Reading a nanobody interface on a virulence factor domain protein from Alphaproteobacteria

The target is a virulence factor domain-containing protein from Alphaproteobacteria, and the sequence used here may be just one domain of it. The binder is a nanobody, a single antibody domain that reaches its target mostly through three loops, CDR1, CDR2 and CDR3. The structures and binding effects described here are all computed, not measured, and any of them could be wrong. Both chains are numbered sequentially from their first residue.

Target sequence: MQVTIIYWRDIPSQVVSGTGRKKSKIMLSDRFQEAIDMAAMRDKSHESSDYLEGWRKENLSEFDETAEDITASVASGLEAKFDDELLRSFVTNGGWETR

Starting nanobody: QVQLVESGGGLAQAGGSLRLSCAASGRISSNDYMAWFRQPPGKEREFVAAGRWGDGRTYYADSVKGRFTISRDNAKNTVYLQMNSLKPEDTAVYYCAATKGPAVVFSDLDDYWGQGTQVTVSS

Modelled complex:
Amino acid sequence: MQVTIIYWRDIPSQVVSGTGRKKSKIMLSDRFQEAIDMAAMRDKSHESSDYLEGWRKENLSEFDETAEDITASVASGLEAKFDDELLRSFVTNGGWETR
Amino acid sequence: QVQLVESGGGLAQAGGSLRLSCAASGRISSNDYMAWFRQPPGKEREFVAAGRWGDGRTYYADSVKGRFTISRDNAKNTVYLQMNSLKPEDTAVYYCAATKGPAVVFSDLDDYWGQGTQVTVSS
């Protein structure tokens, strides 16, 4: 089973596993969308093609677990990793971890 | 559940205008995105425009920026795509889509789709 993390630049947004109509999908908490919005506004990319180009997928290795279990596990790990201080630093850096 | 119904497609001459409508039935959250995609003949579906329901932020593909405008009518639960300065390369089936969250540009991640409306632009 393929697991995919959706990012805007380096800020995660959602975790997806499976394909087509059998997808399991978890949106990260609203603070992630808020961080993406703030980063895009600071960089003025919300009015340019740069915003659209910021969206990317990261495919993780296949797993033996069920789609729902692995999607939830990955999402929980991202929620724990990105506390509010870390998200704020990414926002200040235009959505990038390093630049 | 959300159902989406597109209307307003048809034939236009190059330089002309068309306005597409997408009526939504069901609840649309303030964090949801409504988007337009199109599938030109023989090509894959591509992103056209999106709007965030709650605050009305809009995003456009470069190929339509300055010519197309997405807007909404909250009272009618409807999203519009005003298409001006139409070109033959705008010929496509146009789809309305809705998704929870911000990754609206990926067509394989949108949660709800309409059936599509044909737009044909003659030279």

The site combines strands and helices. Target Ile6, Leu52 and Trp55 offer greasy surface, with Tyr51 and Gln33 nearby. Target Lys23, Lys25 and Lys57 make one side positively charged, while target Asp37 adds a negative spot on a helix. In the starting model, binder CDR3 does most of the work: Phe106 packs on Ile6, Trp55, Arg56 and Lys57, Asp108 pairs with Lys57, and Asp111 pairs with Lys25. From CDR2, Arg52 and Arg57 form salt bridges with Asp37, and Tyr59 packs on Tyr51. This starting nanobody is the first incumbent.

The first design carries p.Tyr59Asp + p.Asp108Trp, one mutation in CDR2 and one in CDR3. It is predicted to bind more weakly. In the incumbent, Tyr59 lies against target Tyr51, while Asp108 makes a salt bridge with Lys57 and a backbone hydrogen bond to Lys23. The new complex cannot be placed with confidence, so its contacts are unknown. One likely factor is that tryptophan has no negative charge to offer Lys57. The incumbent stays.

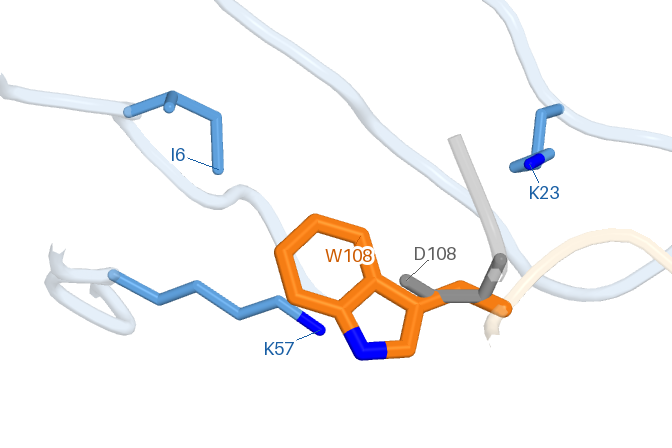
Binder p.Asp108Trp near target Ile6, Lys23 and Lys57, with the old side chain gray, the new one orange and the target's residues blue, laid onto the earlier design's pose. These views use one predicted model apiece and draw its polar contacts as dashes; the text follows the consensus of the predictions, so the two can differ.

Next comes p.Arg52Trp + p.Arg57Glu + p.Tyr59Asp + p.Gly101Asp, three mutations in CDR2 and one in CDR3. The predicted effect is negative. Both arginines pair with target Asp37 in the incumbent, and Gly101 makes only slight contact with Met27. The model offers no reliable placement for the variant, but a glutamate at 57 would probably repel Asp37 where an arginine attracts it. The incumbent is unchanged.

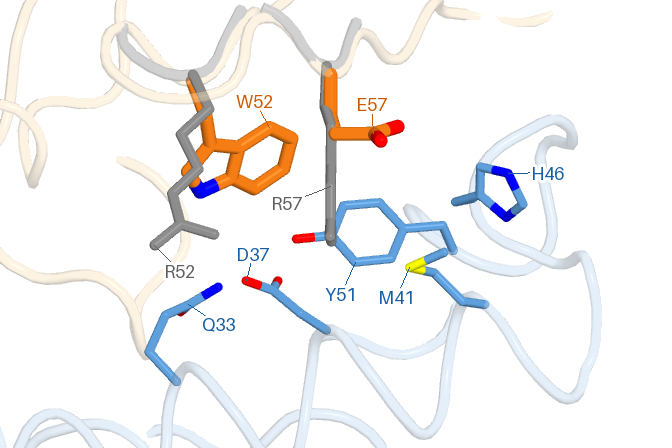
Binder p.Arg57Glu and p.Arg52Trp near target Gln33, Asp37, Met41, His46 and Tyr51, laid onto the earlier design's pose.

The design p.Tyr33Gln + p.Arg52Asp + p.Pro102Met touches all three loops. Predicted binding is reduced. Tyr33, in CDR1, only grazes Gln33, Asp37 and Tyr51 of the target, whereas Arg52 pairs with Asp37 and Pro102 packs on Gln33 and Trp55. Again the modelled interface is too uncertain to read. Putting an aspartate at 52, facing target Asp37, plausibly swaps attraction for repulsion. The same incumbent goes forward.

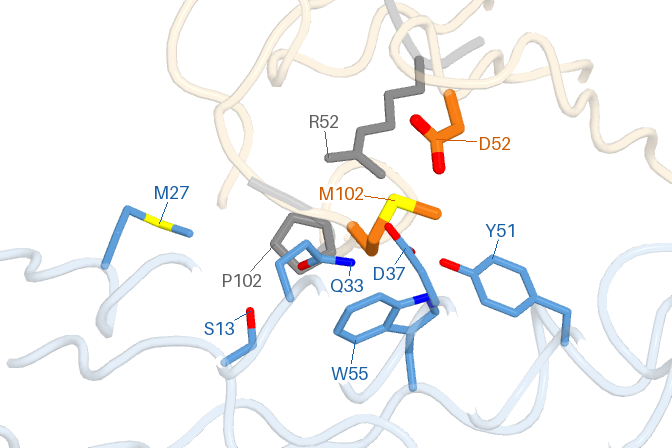
Binder p.Pro102Met and p.Arg52Asp near target Ser13, Met27, Gln33, Asp37, Tyr51 and Trp55.

Now three CDR3 mutations arrive together: p.Thr99Asp + p.Ala103Gly + p.Asp110Trp. Predicted affinity rises. Thr99 had a hydrogen bond to target Lys25, and Asp99 makes a salt bridge with it, a natural match of opposite charges that may help. Gly103 keeps only light contact with Tyr51 and Trp55, Trp110 gains a slight touch on Lys23, and the unchanged Val104 now packs on Trp55. The three cannot be credited separately. This design becomes the incumbent, and all three mutations are carried forward.

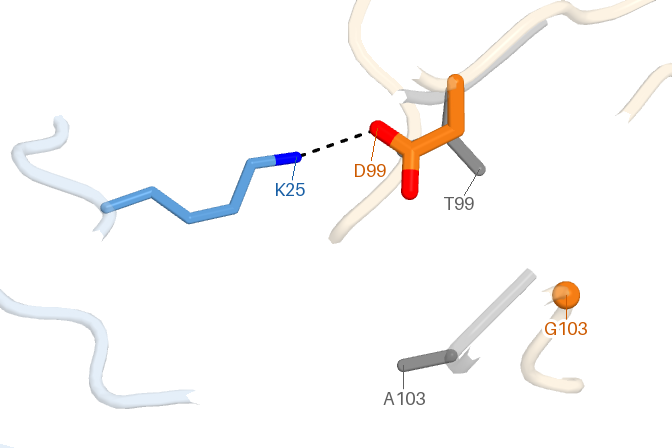
Binder p.Ala103Gly and p.Thr99Asp near target Lys25, with the old binder laid onto the new pose.

On that background, p.Tyr59Leu + p.Gly103Arg is predicted to weaken binding. Tyr59 still packs on target Tyr51 in the incumbent, and Gly103 sits lightly beside Tyr51 and Trp55. No dependable pose emerges for the variant. A long, charged arginine may simply be a poor replacement for a glycine next to two aromatic residues, though the loss of Tyr59 could matter as much. Both mutations are dropped.

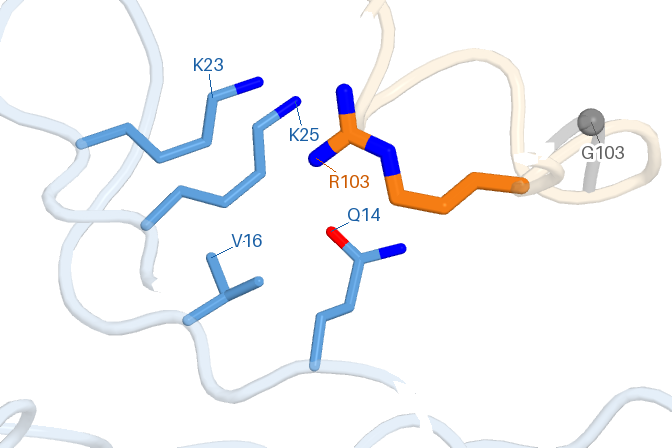
Binder p.Gly103Arg near target Gln14, Val16, Lys23 and Lys25, laid onto the earlier design's pose.

With p.Arg57Trp + p.Gly103Val, predicted binding is essentially unchanged. Here the pose is readable. Arg57, which by now only brushes Asp37, Met41 and His46, gives way to a tryptophan with no steady contact. Val103 packs on target Tyr51 and makes a backbone hydrogen bond to Trp55. The gain at 103 may be offset by the loss at 57, but the pair does not separate them. The incumbent keeps Arg57 and Gly103.

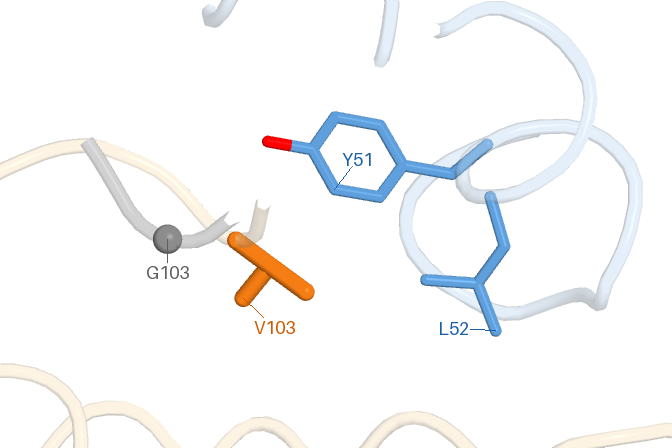
Binder p.Gly103Val near target Tyr51 and Leu52.

The design p.Tyr59Phe + p.Asp99Gly + p.Phe106Ala + p.Asp111Gly is predicted to bind far more weakly. In the incumbent, Asp99 pairs with Lys25, Asp111 pairs with Lys23 and Lys25, and Phe106 packs on Trp55, Arg56 and Lys57. The new complex has no trustworthy placement. Cutting Phe106 back to alanine removes a large aromatic surface, a probable contributor among four simultaneous mutations. None is kept.

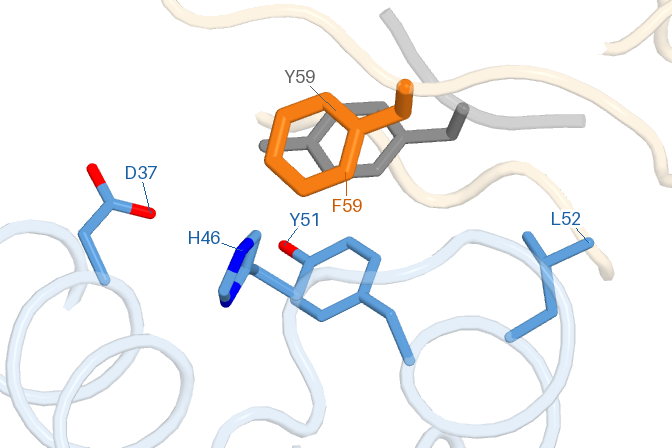
Binder p.Tyr59Phe near target Asp37, His46, Tyr51 and Leu52.

Then p.Tyr59Pro + p.Val104Ile + p.Phe106Leu: predicted affinity falls sharply. The incumbent residues pack on Tyr51, on Trp55, and on Trp55, Arg56 and Lys57 respectively. The variant's contacts cannot be modelled with confidence. Leucine is greasy but lacks the flat ring of Phe106, which may be part of the problem. The incumbent holds.

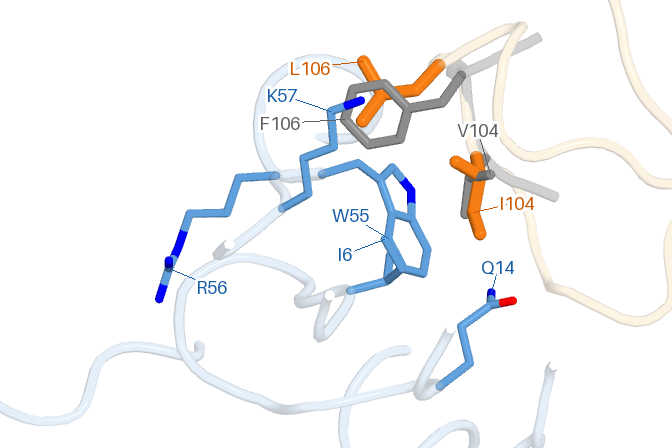
Binder p.Phe106Leu and p.Val104Ile near target Ile6, Gln14, Trp55, Arg56 and Lys57.

Four CDR3 mutations follow, p.Gly103Phe + p.Val105Ile + p.Phe106Trp + p.Leu109Gln, and the predicted effect is negative. Val105 packs on target Leu52 in the incumbent. Leu109 packs on Ile6 and Val16 and makes a backbone hydrogen bond to Lys25. The model is not sure where the variant sits. Glutamine's polar side chain is probably less at home than leucine against Ile6 and Val16. No mutation is adopted.

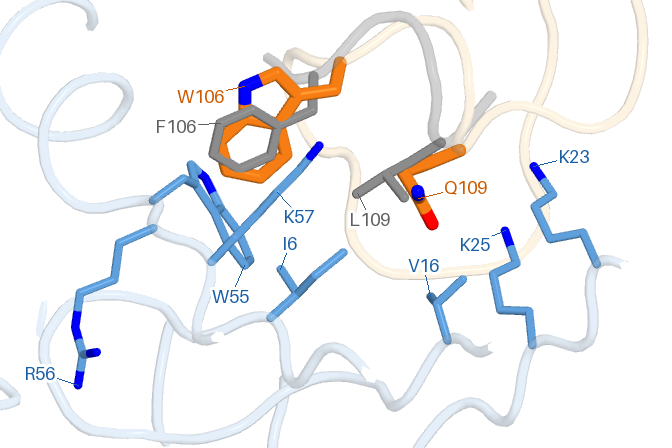
Binder p.Leu109Gln and p.Phe106Trp near target Ile6, Val16, Lys23, Lys25, Trp55, Arg56 and Lys57.

The pair p.Asp108Gln + p.Trp110Ser, both in CDR3, is predicted to weaken binding. Asp108 still pairs with target Lys57 and bonds through its backbone to Lys23, while Trp110 lightly touches Lys23. The variant's pose is unreliable. Glutamine is close in character to an acid but neutral, so the lost charge opposite Lys57 is a reasonable suspect. Asp108 and Trp110 remain.

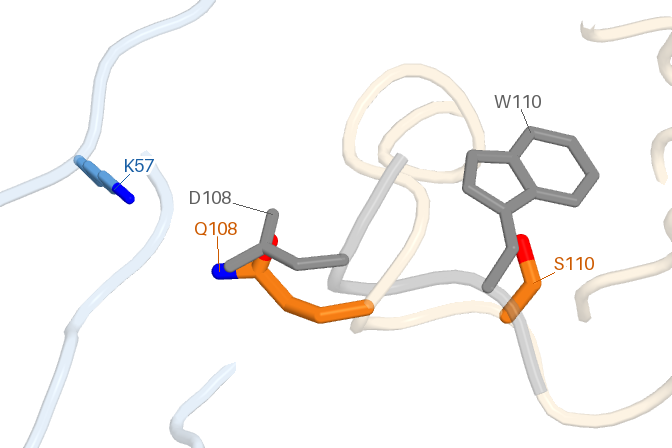
Binder p.Asp108Gln and p.Trp110Ser near target Lys57.

For p.Phe106Glu + p.Leu109Arg, predicted binding is greatly reduced. Both incumbent residues bury greasy surface, Phe106 around Trp55 and Leu109 on Ile6 and Val16. The modelling settles on no convincing arrangement for the replacements. Placing a charge at each of these packing positions is a likely cause. The incumbent is retained.

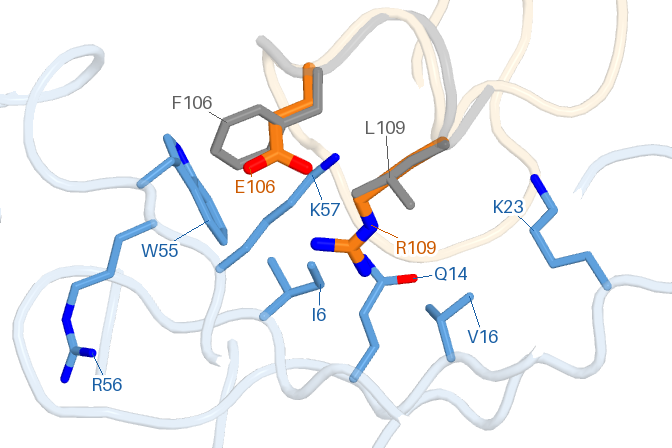
Binder p.Leu109Arg and p.Phe106Glu near target Ile6, Gln14, Val16, Lys23, Trp55, Arg56 and Lys57, laid onto the earlier design's pose.

The design p.Arg57Lys + p.Phe106Ile + p.Leu109Tyr is also predicted to bind far more weakly. Arg57 has only loose contacts to lose, but Phe106 and Leu109 are both packed on the target. The variant cannot be positioned confidently. Isoleucine, like leucine before it, provides no aromatic ring at 106, which may count against it. Nothing carries over.

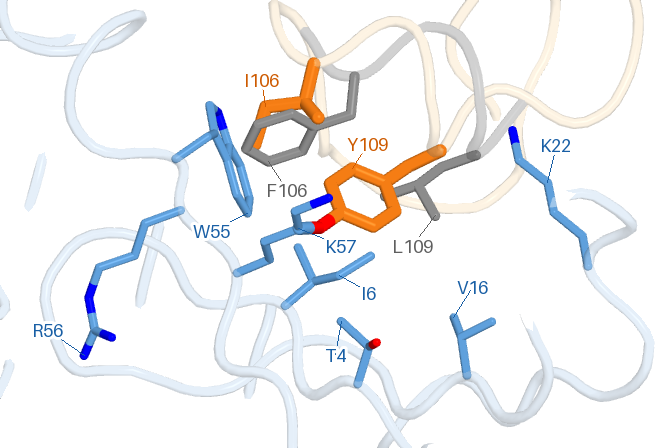
Binder p.Leu109Tyr and p.Phe106Ile near target Thr4, Ile6, Val16, Lys22, Trp55, Arg56 and Lys57.

With p.Tyr59Trp + p.Gly101Asp + p.Asp108Leu, the predicted effect is strongly negative. Tyr59 packs on target Tyr51, Gly101 just reaches Met27, and Asp108 pairs with Lys57. Once more there is no pose worth interpreting. Leucine at 108 cannot pair with a lysine, which probably hurts. The incumbent survives intact.

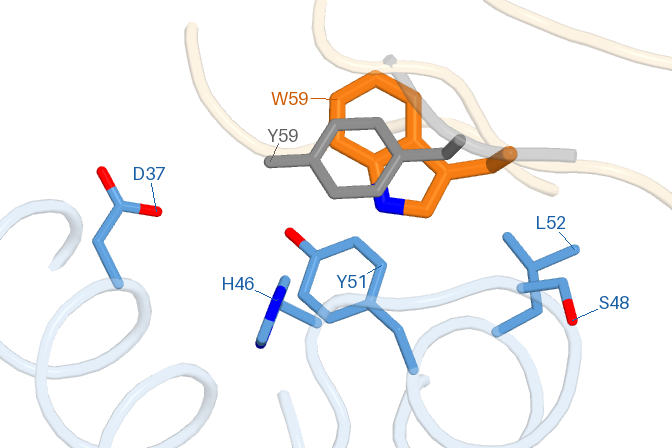
Binder p.Tyr59Trp near target Asp37, His46, Ser48, Tyr51 and Leu52.

The design p.Tyr33Asn + p.Arg52Trp leaves predicted affinity about where it was. Tyr33 only skims target Gln33, and Asn33 has no steady contact. Arg52 touches Asp37 weakly in this incumbent, and Trp52 touches Tyr51 just as weakly. Pro102 no longer packs on Gln33. Neither replaced residue was making a strong contact, which may be why so little changes. The incumbent is not replaced.

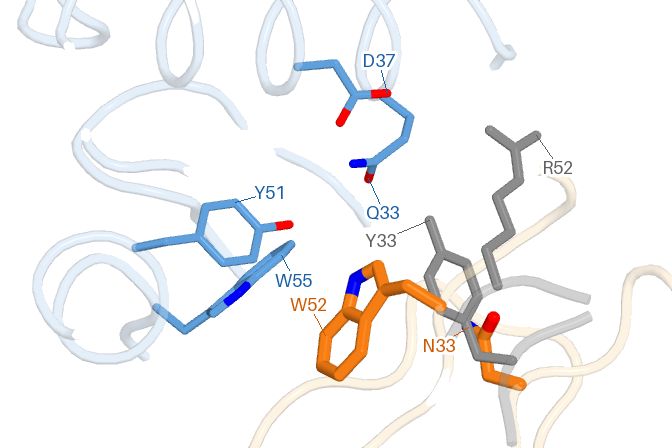
Binder p.Arg52Trp and p.Tyr33Asn near target Gln33, Asp37, Tyr51 and Trp55.

Asparagine returns in p.Tyr33Asn + p.Val105Phe + p.Phe106Glu, and this design is predicted to bind more weakly. Val105 packs on Leu52, and Phe106 on Trp55, Arg56 and Lys57. The predicted complex is too uncertain for a contact-by-contact comparison. Glutamate could in principle attract Arg56 or Lys57, but it gives up the aromatic packing on Trp55, probably a poor trade. The three mutations are set aside.

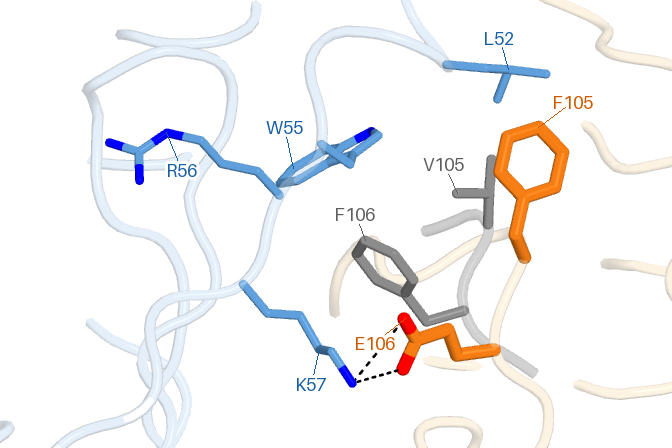
Binder p.Phe106Glu and p.Val105Phe near target Leu52, Trp55, Arg56 and Lys57.

The next design, p.Asp32Tyr + p.Gly103Val, is predicted to strengthen binding. Residue 32, in CDR1, has no steady target contact before or after. Val103 replaces glycine's light touches with a backbone hydrogen bond to target Trp55, which may help. However, the same valine brought no gain alongside p.Arg57Trp, so its own contribution is unresolved, and the contacts do not show what Tyr32 adds. This design is the new incumbent, carrying Tyr32 and Val103.

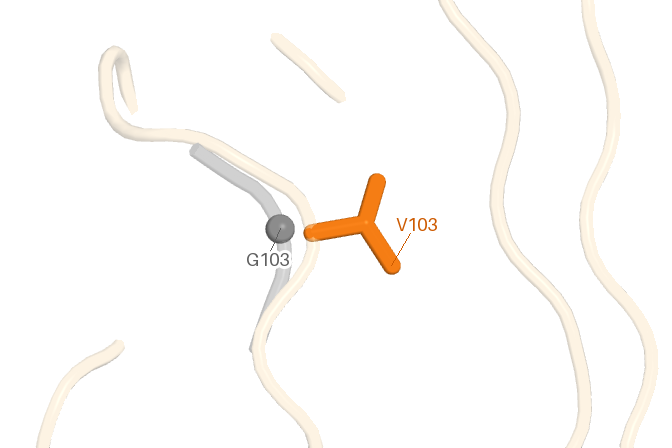
Binder p.Gly103Val, with no target residue close enough to be drawn.

Two conservative CDR3 mutations, p.Asp108Glu + p.Leu109Val, come next, and predicted affinity rises by a large margin. Glu108 keeps both the salt bridge with target Lys57 and the backbone hydrogen bond to Lys23. Val109 keeps its packing on Ile6 and its backbone hydrogen bond to Lys25, exchanging Val16 for Gln14. Elsewhere, Val104 now packs on Ile6, Val105 on Trp55, and Trp110 gains a backbone hydrogen bond to Lys23, while Pro102 loses Met27. Preserving charge at 108 and greasiness at 109 probably lets the loop settle better, though the two are not separated. Both join the incumbent.

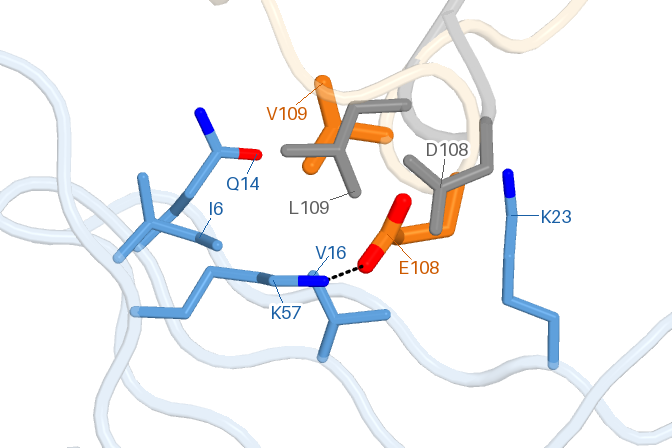
Binder p.Leu109Val and p.Asp108Glu near target Ile6, Gln14, Val16, Lys23 and Lys57.

Against this stronger incumbent, p.Tyr32Arg + p.Val103Thr is predicted to bind more weakly. Residue 32 still lacks a steady contact, and Thr103 retains the backbone hydrogen bond to target Trp55. Arg52 even regains its salt bridge with Asp37, and binder Asp62 no longer crowds the like-charged Glu53. But Val105 loses Trp55 and Val109 loses Gln14, and this lost packing may outweigh the gains. Tyr32 and Val103 stay.

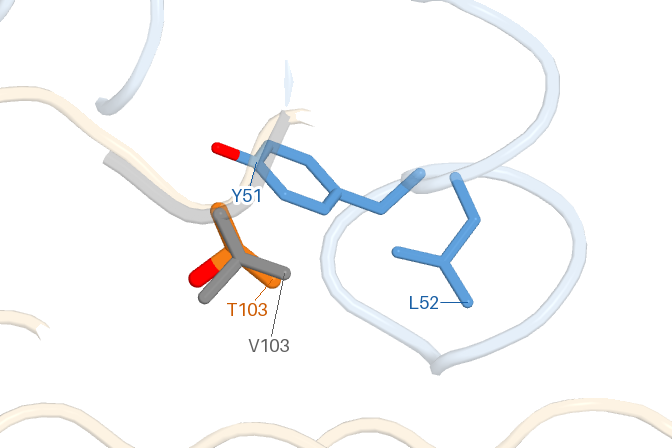
Binder p.Val103Thr near target Tyr51 and Leu52.

The design p.Tyr33Asn + p.Asp99Thr + p.Pro102Leu + p.Trp110Tyr combines one CDR1 mutation with three in CDR3. Predicted binding is improved. Thr99 gives up the salt bridge with Lys25 for a light touch, Tyr110 trades a backbone hydrogen bond to Lys23 for slight contact, and Asp111 loses its pairing with Lys23. In return, Leu102 packs on Ile36 as well as Gln33 and Trp55, Phe106 regains Ile6, Arg52 pairs with Asp37, and Val103 adds a backbone hydrogen bond to Tyr51. The wider greasy contact of Leu102 is a plausible contributor, but four mutations share the result. All four are carried into the incumbent.

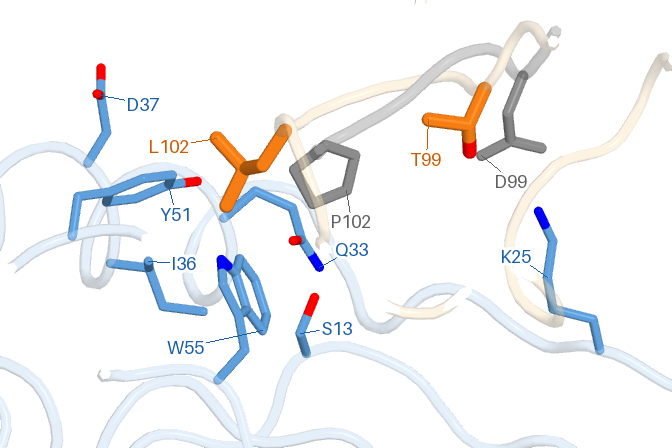
Binder p.Pro102Leu and p.Asp99Thr near target Ser13, Lys25, Gln33, Ile36, Asp37, Tyr51 and Trp55.

That last design is the overall best, and it is predicted to bind far more tightly than the starting nanobody.

Final nanobody: QVQLVESGGGLAQAGGSLRLSCAASGRISSNYNMAWFRQPPGKEREFVAAGRWGDGRTYYADSVKGRFTISRDNAKNTVYLQMNSLKPEDTAVYYCAATKGLVVVFSEVYDYWGQGTQVTVSS

Its modelled interface is confident. Relative to the start it carries p.Asp32Tyr + p.Tyr33Asn + p.Pro102Leu + p.Ala103Val + p.Asp108Glu + p.Leu109Val + p.Asp110Tyr, while residue 99 is back to its original threonine. Some imperfections remain: binder Arg57 lies near the like-charged target Lys44, and binder Asp62 near target Glu53.

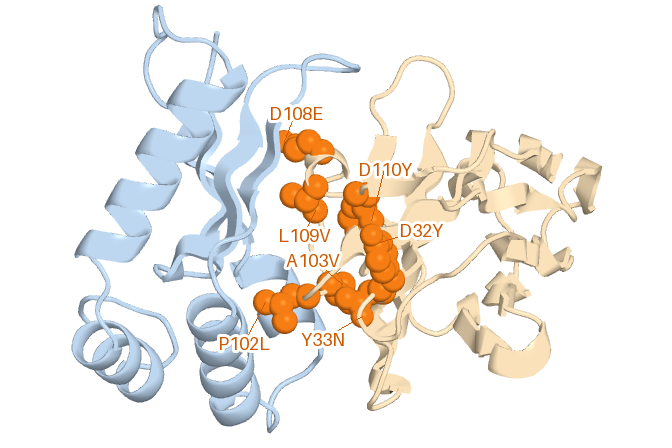
The whole final complex, with the target pale blue, the binder pale orange and the side chains that differ from the start shown as orange spheres.

What the predictions favor is a greasy CDR3 core flanked by acids. Position 106 wants phenylalanine against target Trp55, Arg56 and Lys57: alanine, leucine, isoleucine, tryptophan and glutamate all appear only in weaker designs, though always with other mutations. Position 109 suits a compact greasy residue, leucine or valine, against Ile6, while glutamine, arginine and tyrosine coincide with losses. Leucine at 102, and valine at 104 and 105, complete the packing around Trp55 in the best design.

Position 108 wants a negative charge facing target Lys57. Aspartate and glutamate both serve, whereas tryptophan, glutamine and leucine occur only in weaker designs. Asp111 supports this side by pairing with Lys25. Position 99 is more forgiving, since both aspartate and threonine appear in improved designs.

Position 103 accepts a small residue, and valine is the best supported, while arginine, phenylalanine and threonine all sit in weaker designs. In CDR2, keeping Tyr59 is the cautious choice, because every design that changes it is predicted to be weaker, never with that mutation alone. Arg52 suits target Asp37, and an acid at 52 or 57 is best avoided, though tryptophan at either can be neutral. Position 33 tolerates asparagine. Above all, avoid removing the acids that face the lysines or placing charge where Phe106 and residue 109 pack.